# Fitting a Nanobody to the Quinol Monooxygenase YgiN

A site that mixes hydrocarbon side chains with charged groups poses a double problem: a binder must cover the nonpolar surface while replacing the hydrogen bonds that polar groups lose when water is displaced. The site considered here, on the quinol monooxygenase YgiN from Bacteroidota, spread such a mixture across helices, strands and loops.

Target sequence: MPINLTVVFKSKPEHIEDVRAMLLNLVEKSREEKACLQYDLHHGTKNPEIFIFHEIWESQEGLDLHDQQPYIKKLVAEIPALIQEPAAIYHTELLNL

Starting nanobody (VHH): EVQLVESGGGLVQPGGSLRLSCAASGFELSMFYMYWVRQAPGKGLEWVSEIGSLYGSTKYPDSVKGRFTISRDNAKNTLYLQMNSLRPEDTAVYYCAKGGVYSGDDGIDYRGQGTLVTVSS

Residues are numbered sequentially along each chain, rather than by an antibody scheme. However plausible, all structures and binding effects described here were computed, not measured.

In the starting model, the binder's CDR1 loop lay against target Pro80, Ile83 and Pro86. CDR2 reached both the strands and the helical stretch around target Asp67, while CDR3 touched target Ala77. Each round made changes to the working design, meaning the highest-ranked binder up to that point.

## Round 1: Ser30Gly

Ser30Gly left predicted binding essentially unchanged. The serine had only grazed target Pro86, and glycine made no lasting contact, so there was apparently little to lose. The starting nanobody remained the working design.

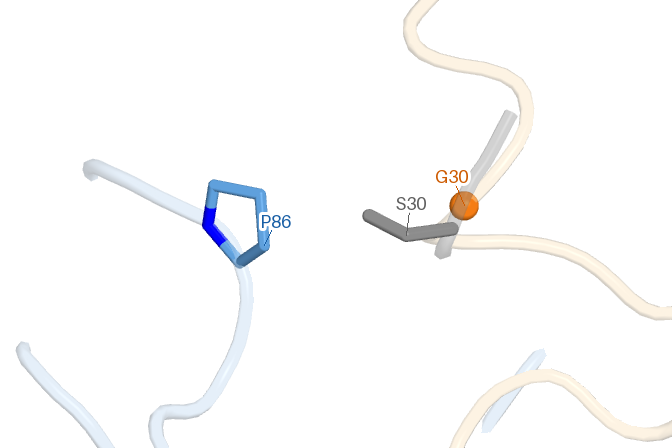
Ser30Gly is shown beside target Pro86, with the old side chain in gray, the new residue in orange and target residues in blue. These views use one predicted model apiece and draw its polar contacts as dashes; the text goes by what most predictions agree on, which may be fewer bonds.

## Round 2: Tyr55Glu, Ser57Gly and Gly100Arg

With Tyr55Glu, Ser57Gly and Gly100Arg, the variant ranked about level with the working design and was not kept. Binder Tyr55 had hydrogen-bonded to target Glu55 and His66, and binder Ser57 to target Asp67, but neither replacement held a steady contact. The nanobody took a different pose, in which its Arg100 formed a salt bridge with target Asp67 and lay against Leu63 and Ile89. This arrangement may have offset the losses.

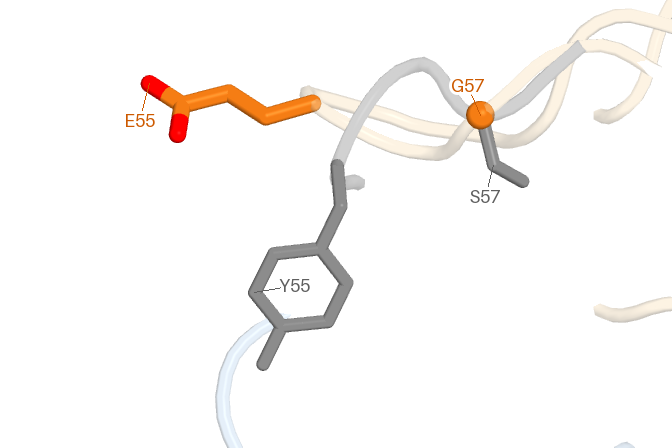
Tyr55Glu and Ser57Gly are shown with the old binder laid onto the new pose.

## Round 3: Tyr55Phe

Tyr55Phe was predicted to diminish binding greatly and was discarded. The tyrosine had nestled among target Leu5, Glu55, Leu63, His66 and Asp67, whereas the variant could not be placed reliably. Phenylalanine lacks only the hydroxyl, which suggests that the original pose depended on the hydrogen bonds to target Glu55 and His66.

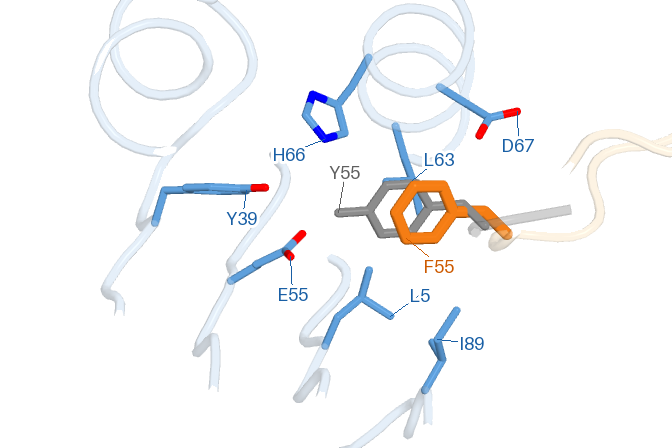
Tyr55Phe is shown among target Leu5, Glu55, Leu63, His66 and Asp67.

## Round 4: Ser57Ile

The Ser57Ile variant ranked far lower and was dropped. Serine had rested against target Asp64 and Asp67, hydrogen-bonding to the latter through both backbone and side chain. With isoleucine, no dependable pose emerged. A bulky hydrocarbon was probably a poor neighbour for these carboxylates.

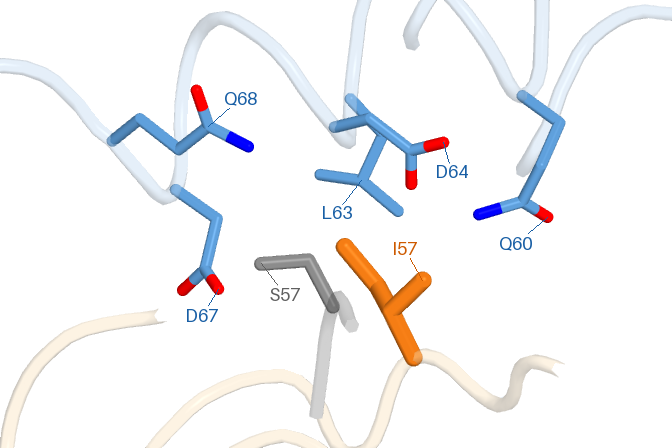
Ser57Ile is shown near target Asp64, Asp67 and Gln68.

## Round 5: Gly52Ser, Tyr102Gly and Asp106Gly

Together, Gly52Ser, Tyr102Gly and Asp106Gly improved predicted binding, and all entered the working design. Binder Ser52 hydrogen-bonded to target Asp67, which glycine had scarcely reached, while positions 102 and 106 made little or no contact before or after. Elsewhere, binder Ser57 gained a hydrogen bond to target Asp64, and binder Tyr55 reached target Ile89. Binder Tyr33, however, lost its bond to the backbone of target Asp67 and its contacts with Lys73 and Val76. Better pairing with the aspartates could explain the gain, but no change was tested alone.

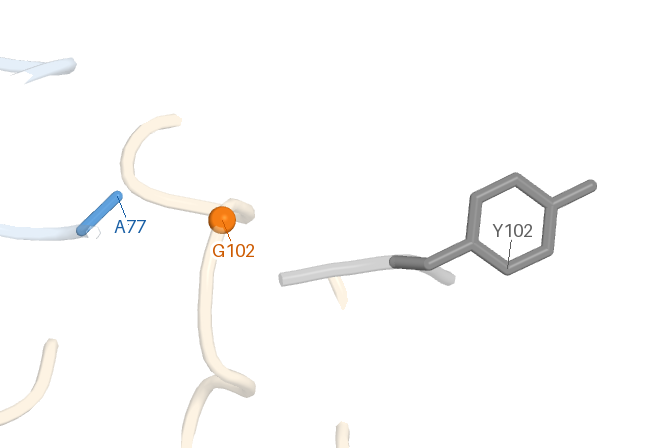
Tyr102Gly is shown near target Ala77, with the old binder laid onto the new pose.

## Round 6: Ser30Gly and Met31Phe

The pair Ser30Gly and Met31Phe was expected to enhance affinity and was carried forward. Phenylalanine kept methionine's contacts with target Pro80, Ile83 and Pro86 and added Glu85, while binder position 30 stayed peripheral. Because Ser30Gly alone had been neutral in the starting design, Phe31 was the likelier contributor, perhaps because a broad aromatic face fits well against proline rings.

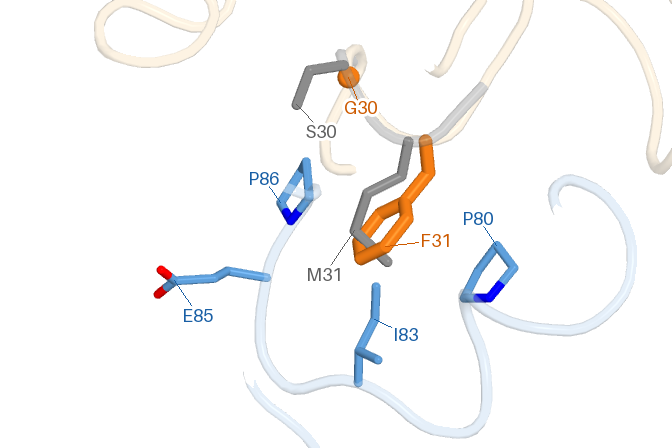
Met31Phe and Ser30Gly are shown with target Pro80, Ile83, Glu85 and Pro86.

## Round 7: Gly30Ile, Phe31Pro and Tyr55Lys

Predicted binding was sharply reduced by Gly30Ile, Phe31Pro and Tyr55Lys, so the working design stood. The changes removed the aromatic rings that had met target Pro86 and His66, and the binder's placement became uncertain. Either loss, or the added bulk at binder position 30, could have contributed.

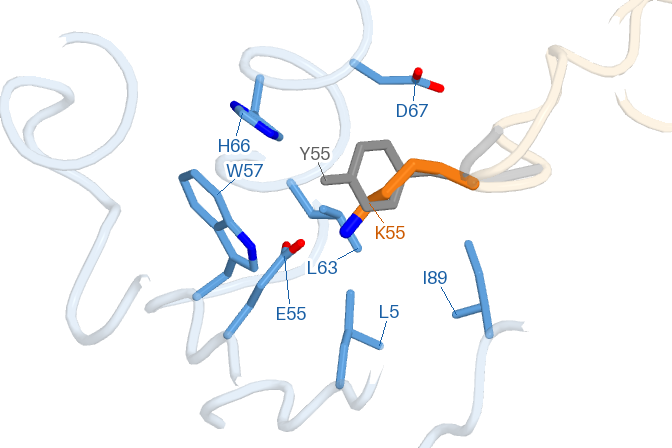
Tyr55Lys is shown near target Glu55, His66 and Asp67, with the variant laid onto the earlier pose.

## Round 8: Gly104Val

Gly104Val made no appreciable difference to predicted binding and was not retained. Glycine had just brushed target Lys73; valine leaned on Lys73 and Val76, and binder Tyr33 regained contact with target Val76. Extra contact along this helix did not by itself raise the ranking.

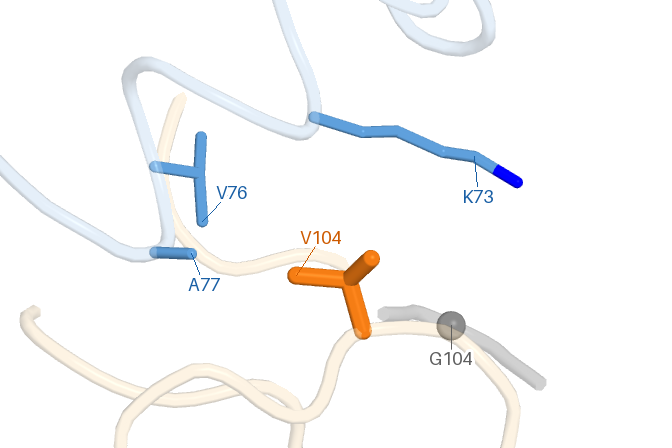
Gly104Val is shown beside target Lys73, Val76 and Ala77.

## Round 9: Phe31Trp and Tyr55Leu

A variant carrying Phe31Trp and Tyr55Leu was predicted to bind far worse and was set aside. It gave no trustworthy pose. Leucine could not reproduce tyrosine's hydrogen bonds to target Glu55 and His66, a plausible cause given round 3. Whether tryptophan suited the target's proline patch remained unresolved.

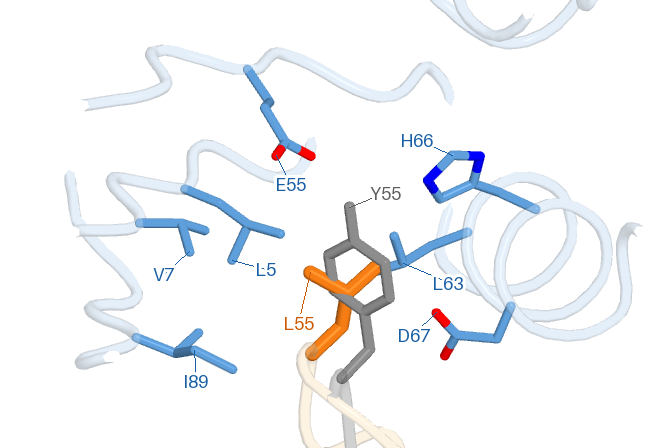
Tyr55Leu is shown among target Leu5, Glu55, Leu63 and His66.

## Round 10: Gly30Phe and Gly102Leu

The combination of Gly30Phe and Gly102Leu ranked much lower and was rejected. Where the glycines had hardly met the target, Phe30 covered target Pro86, Ala87 and Ile89, and Leu102 pressed against target Lys73. Contacts with target Ile72 and Val76 also appeared. However, binder Phe31 lost target Glu85, and binder Tyr55 lost target Ile89. The added bulk may have disturbed these aromatic residues, though the contacts did not clearly explain so large a drop.

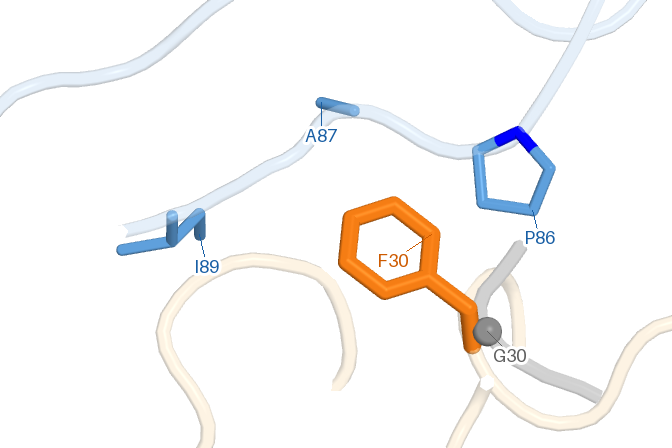
Gly30Phe is shown with target Pro86, Ala87 and Ile89.

## Round 11: Ser52Ala, Tyr55Arg and Ser103Arg

Ser52Ala, Tyr55Arg and Ser103Arg were expected to reduce affinity severely, and none was kept. The binder gave up the hydroxyls that had bonded to target Asp67, Glu55 and His66, and acquired a positive charge where its Ser103 had skimmed target Lys73. Any of these could have hurt, and the modelled complex was too uncertain to interpret.

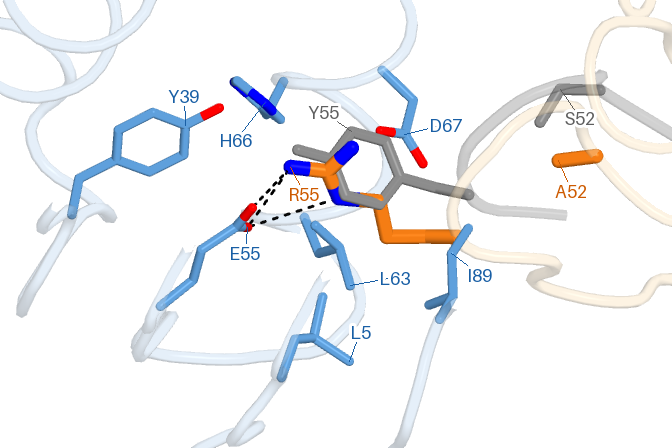
Tyr55Arg and Ser52Ala are shown near target Glu55, His66 and Asp67.

## Round 12: Gly100Ala

Gly100Ala was predicted to boost binding and joined the working design. Neither residue made steady contact with the target, but the backbone of binder Ser103 gained a hydrogen bond to target Lys73. Alanine restricts backbone freedom more than glycine does, so it may have acted indirectly by shaping CDR3.

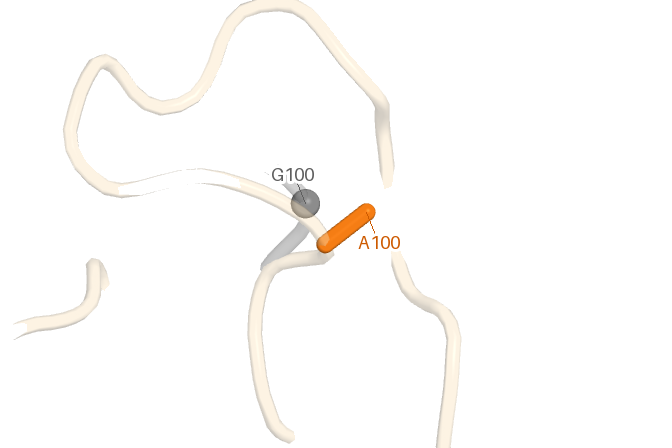
Gly100Ala is shown with no target residue close enough to be drawn.

## Round 13: Phe31Thr and Ser103Pro

After Phe31Thr and Ser103Pro, predicted binding was greatly reduced, and both changes were dropped. Threonine touched only target Pro80, giving up Ile83, Glu85 and Pro86. Proline still lay against target Lys73, but the backbone hydrogen bond disappeared. Binder Leu54 also lost target Phe9 and Ile89, although binder Tyr55 gained target Ile72. Poorer nonpolar coverage and an altered CDR3 were both plausible causes.

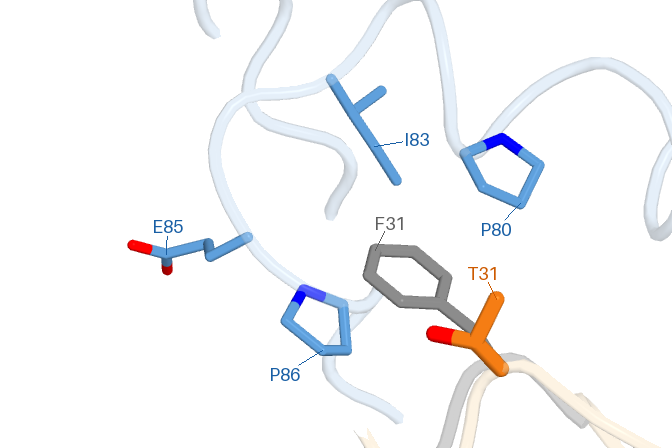
Phe31Thr is shown with target Pro80, Ile83, Glu85 and Pro86.

## Round 14: Ser53Thr

Ser53Thr ranked lower, leaving the working design in place. Threonine settled against target Val76, which serine had only grazed, and binder Tyr55 gained a hydrogen bond to target Tyr39. Yet binder Ser103 lost both its hydrogen bond and its packing with target Lys73. The extra methyl group may have shifted the binder at the expense of CDR3.

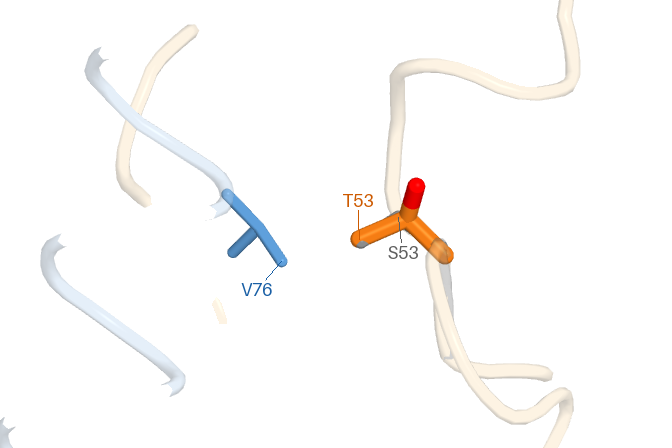
Ser53Thr is shown beside target Val76.

## Round 15: Glu28Asp and Phe31Tyr

With Glu28Asp and Phe31Tyr, the nanobody was predicted to bind worse, so neither was adopted. Aspartate kept the contact with target Pro86, and tyrosine kept all of phenylalanine's partners while adding a hydrogen bond to the backbone of target Glu85. These contacts did not account for the decline.

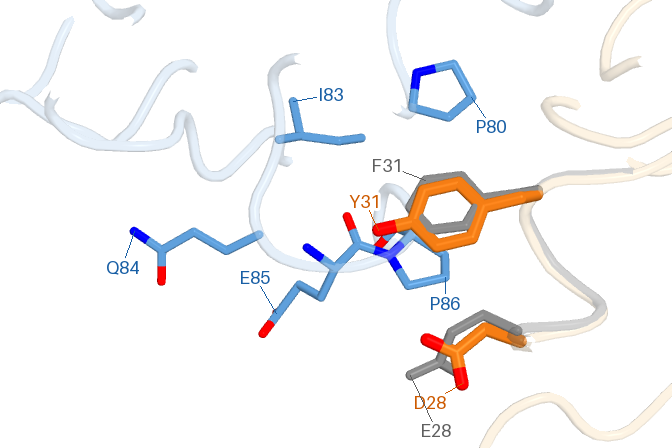
Phe31Tyr and Glu28Asp are shown near target Pro80, Ile83, Glu85 and Pro86.

## Round 16: Phe31Ser, Tyr55Ile and Ser57Thr

Phe31Ser, Tyr55Ile and Ser57Thr were predicted to diminish binding steeply and were discarded. No reliable pose was found. The variant lacked both the ring that had covered the target's prolines and the tyrosine that had bonded to target Glu55 and His66. These losses probably mattered, and the effect of threonine beside the target's aspartates could not be separated from them.

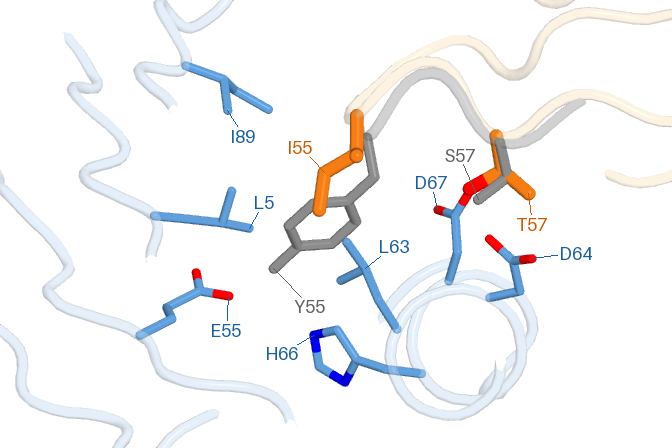
Tyr55Ile and Ser57Thr are shown near target Glu55, Asp64, His66 and Asp67, with the variant laid onto the earlier pose.

## The final design and the target's preferences

The best design was that of round 12, which ranked far higher than the start and had a confidently predicted interface. It carried Ser30Gly, Met31Phe, Gly52Ser, Gly100Ala, Tyr102Gly and Asp106Gly.

Final sequence: EVQLVESGGGLVQPGGSLRLSCAASGFELGFFYMYWVRQAPGKGLEWVSEISSLYGSTKYPDSVKGRFTISRDNAKNTLYLQMNSLRPEDTAVYYCAKGAVGSGDGGIDYRGQGTLVTVSS

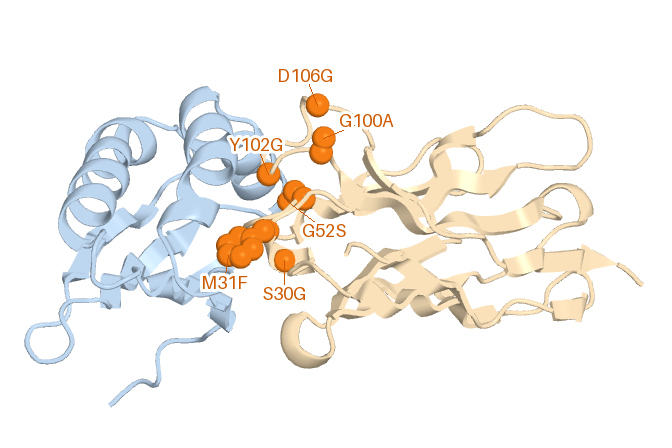
The final complex is shown with the target in pale blue, the binder in pale orange and side chains that differ from the start as orange spheres.

The predictions favored tyrosine at binder position 55, offering a ring to target Leu5, Leu63 and Ile89 and a hydroxyl to Glu55 and His66. Every variant that replaced it ranked far lower, except one that tied in a different pose. Nearby, they favored small hydrogen-bonding serines at binder positions 52 and 57, facing the acidic patch of target Asp64 and Asp67.

Phenylalanine was the preferred residue at binder position 31, against target Pro80, Ile83 and Pro86. In CDR3, alanine was favored at position 100, with binder Ser103 hydrogen-bonding to target Lys73. Binder Asp105 formed a salt bridge with the same lysine, and binder Leu54 covered target Phe9, Val76 and Ile89, although neither position was varied.

The predictions argued against removing the Tyr55 hydroxyl, placing a bulky hydrocarbon at binder position 57, branching position 53, or enlarging positions 30 and 102 together. They favored matching each patch's chemistry over simply adding contact.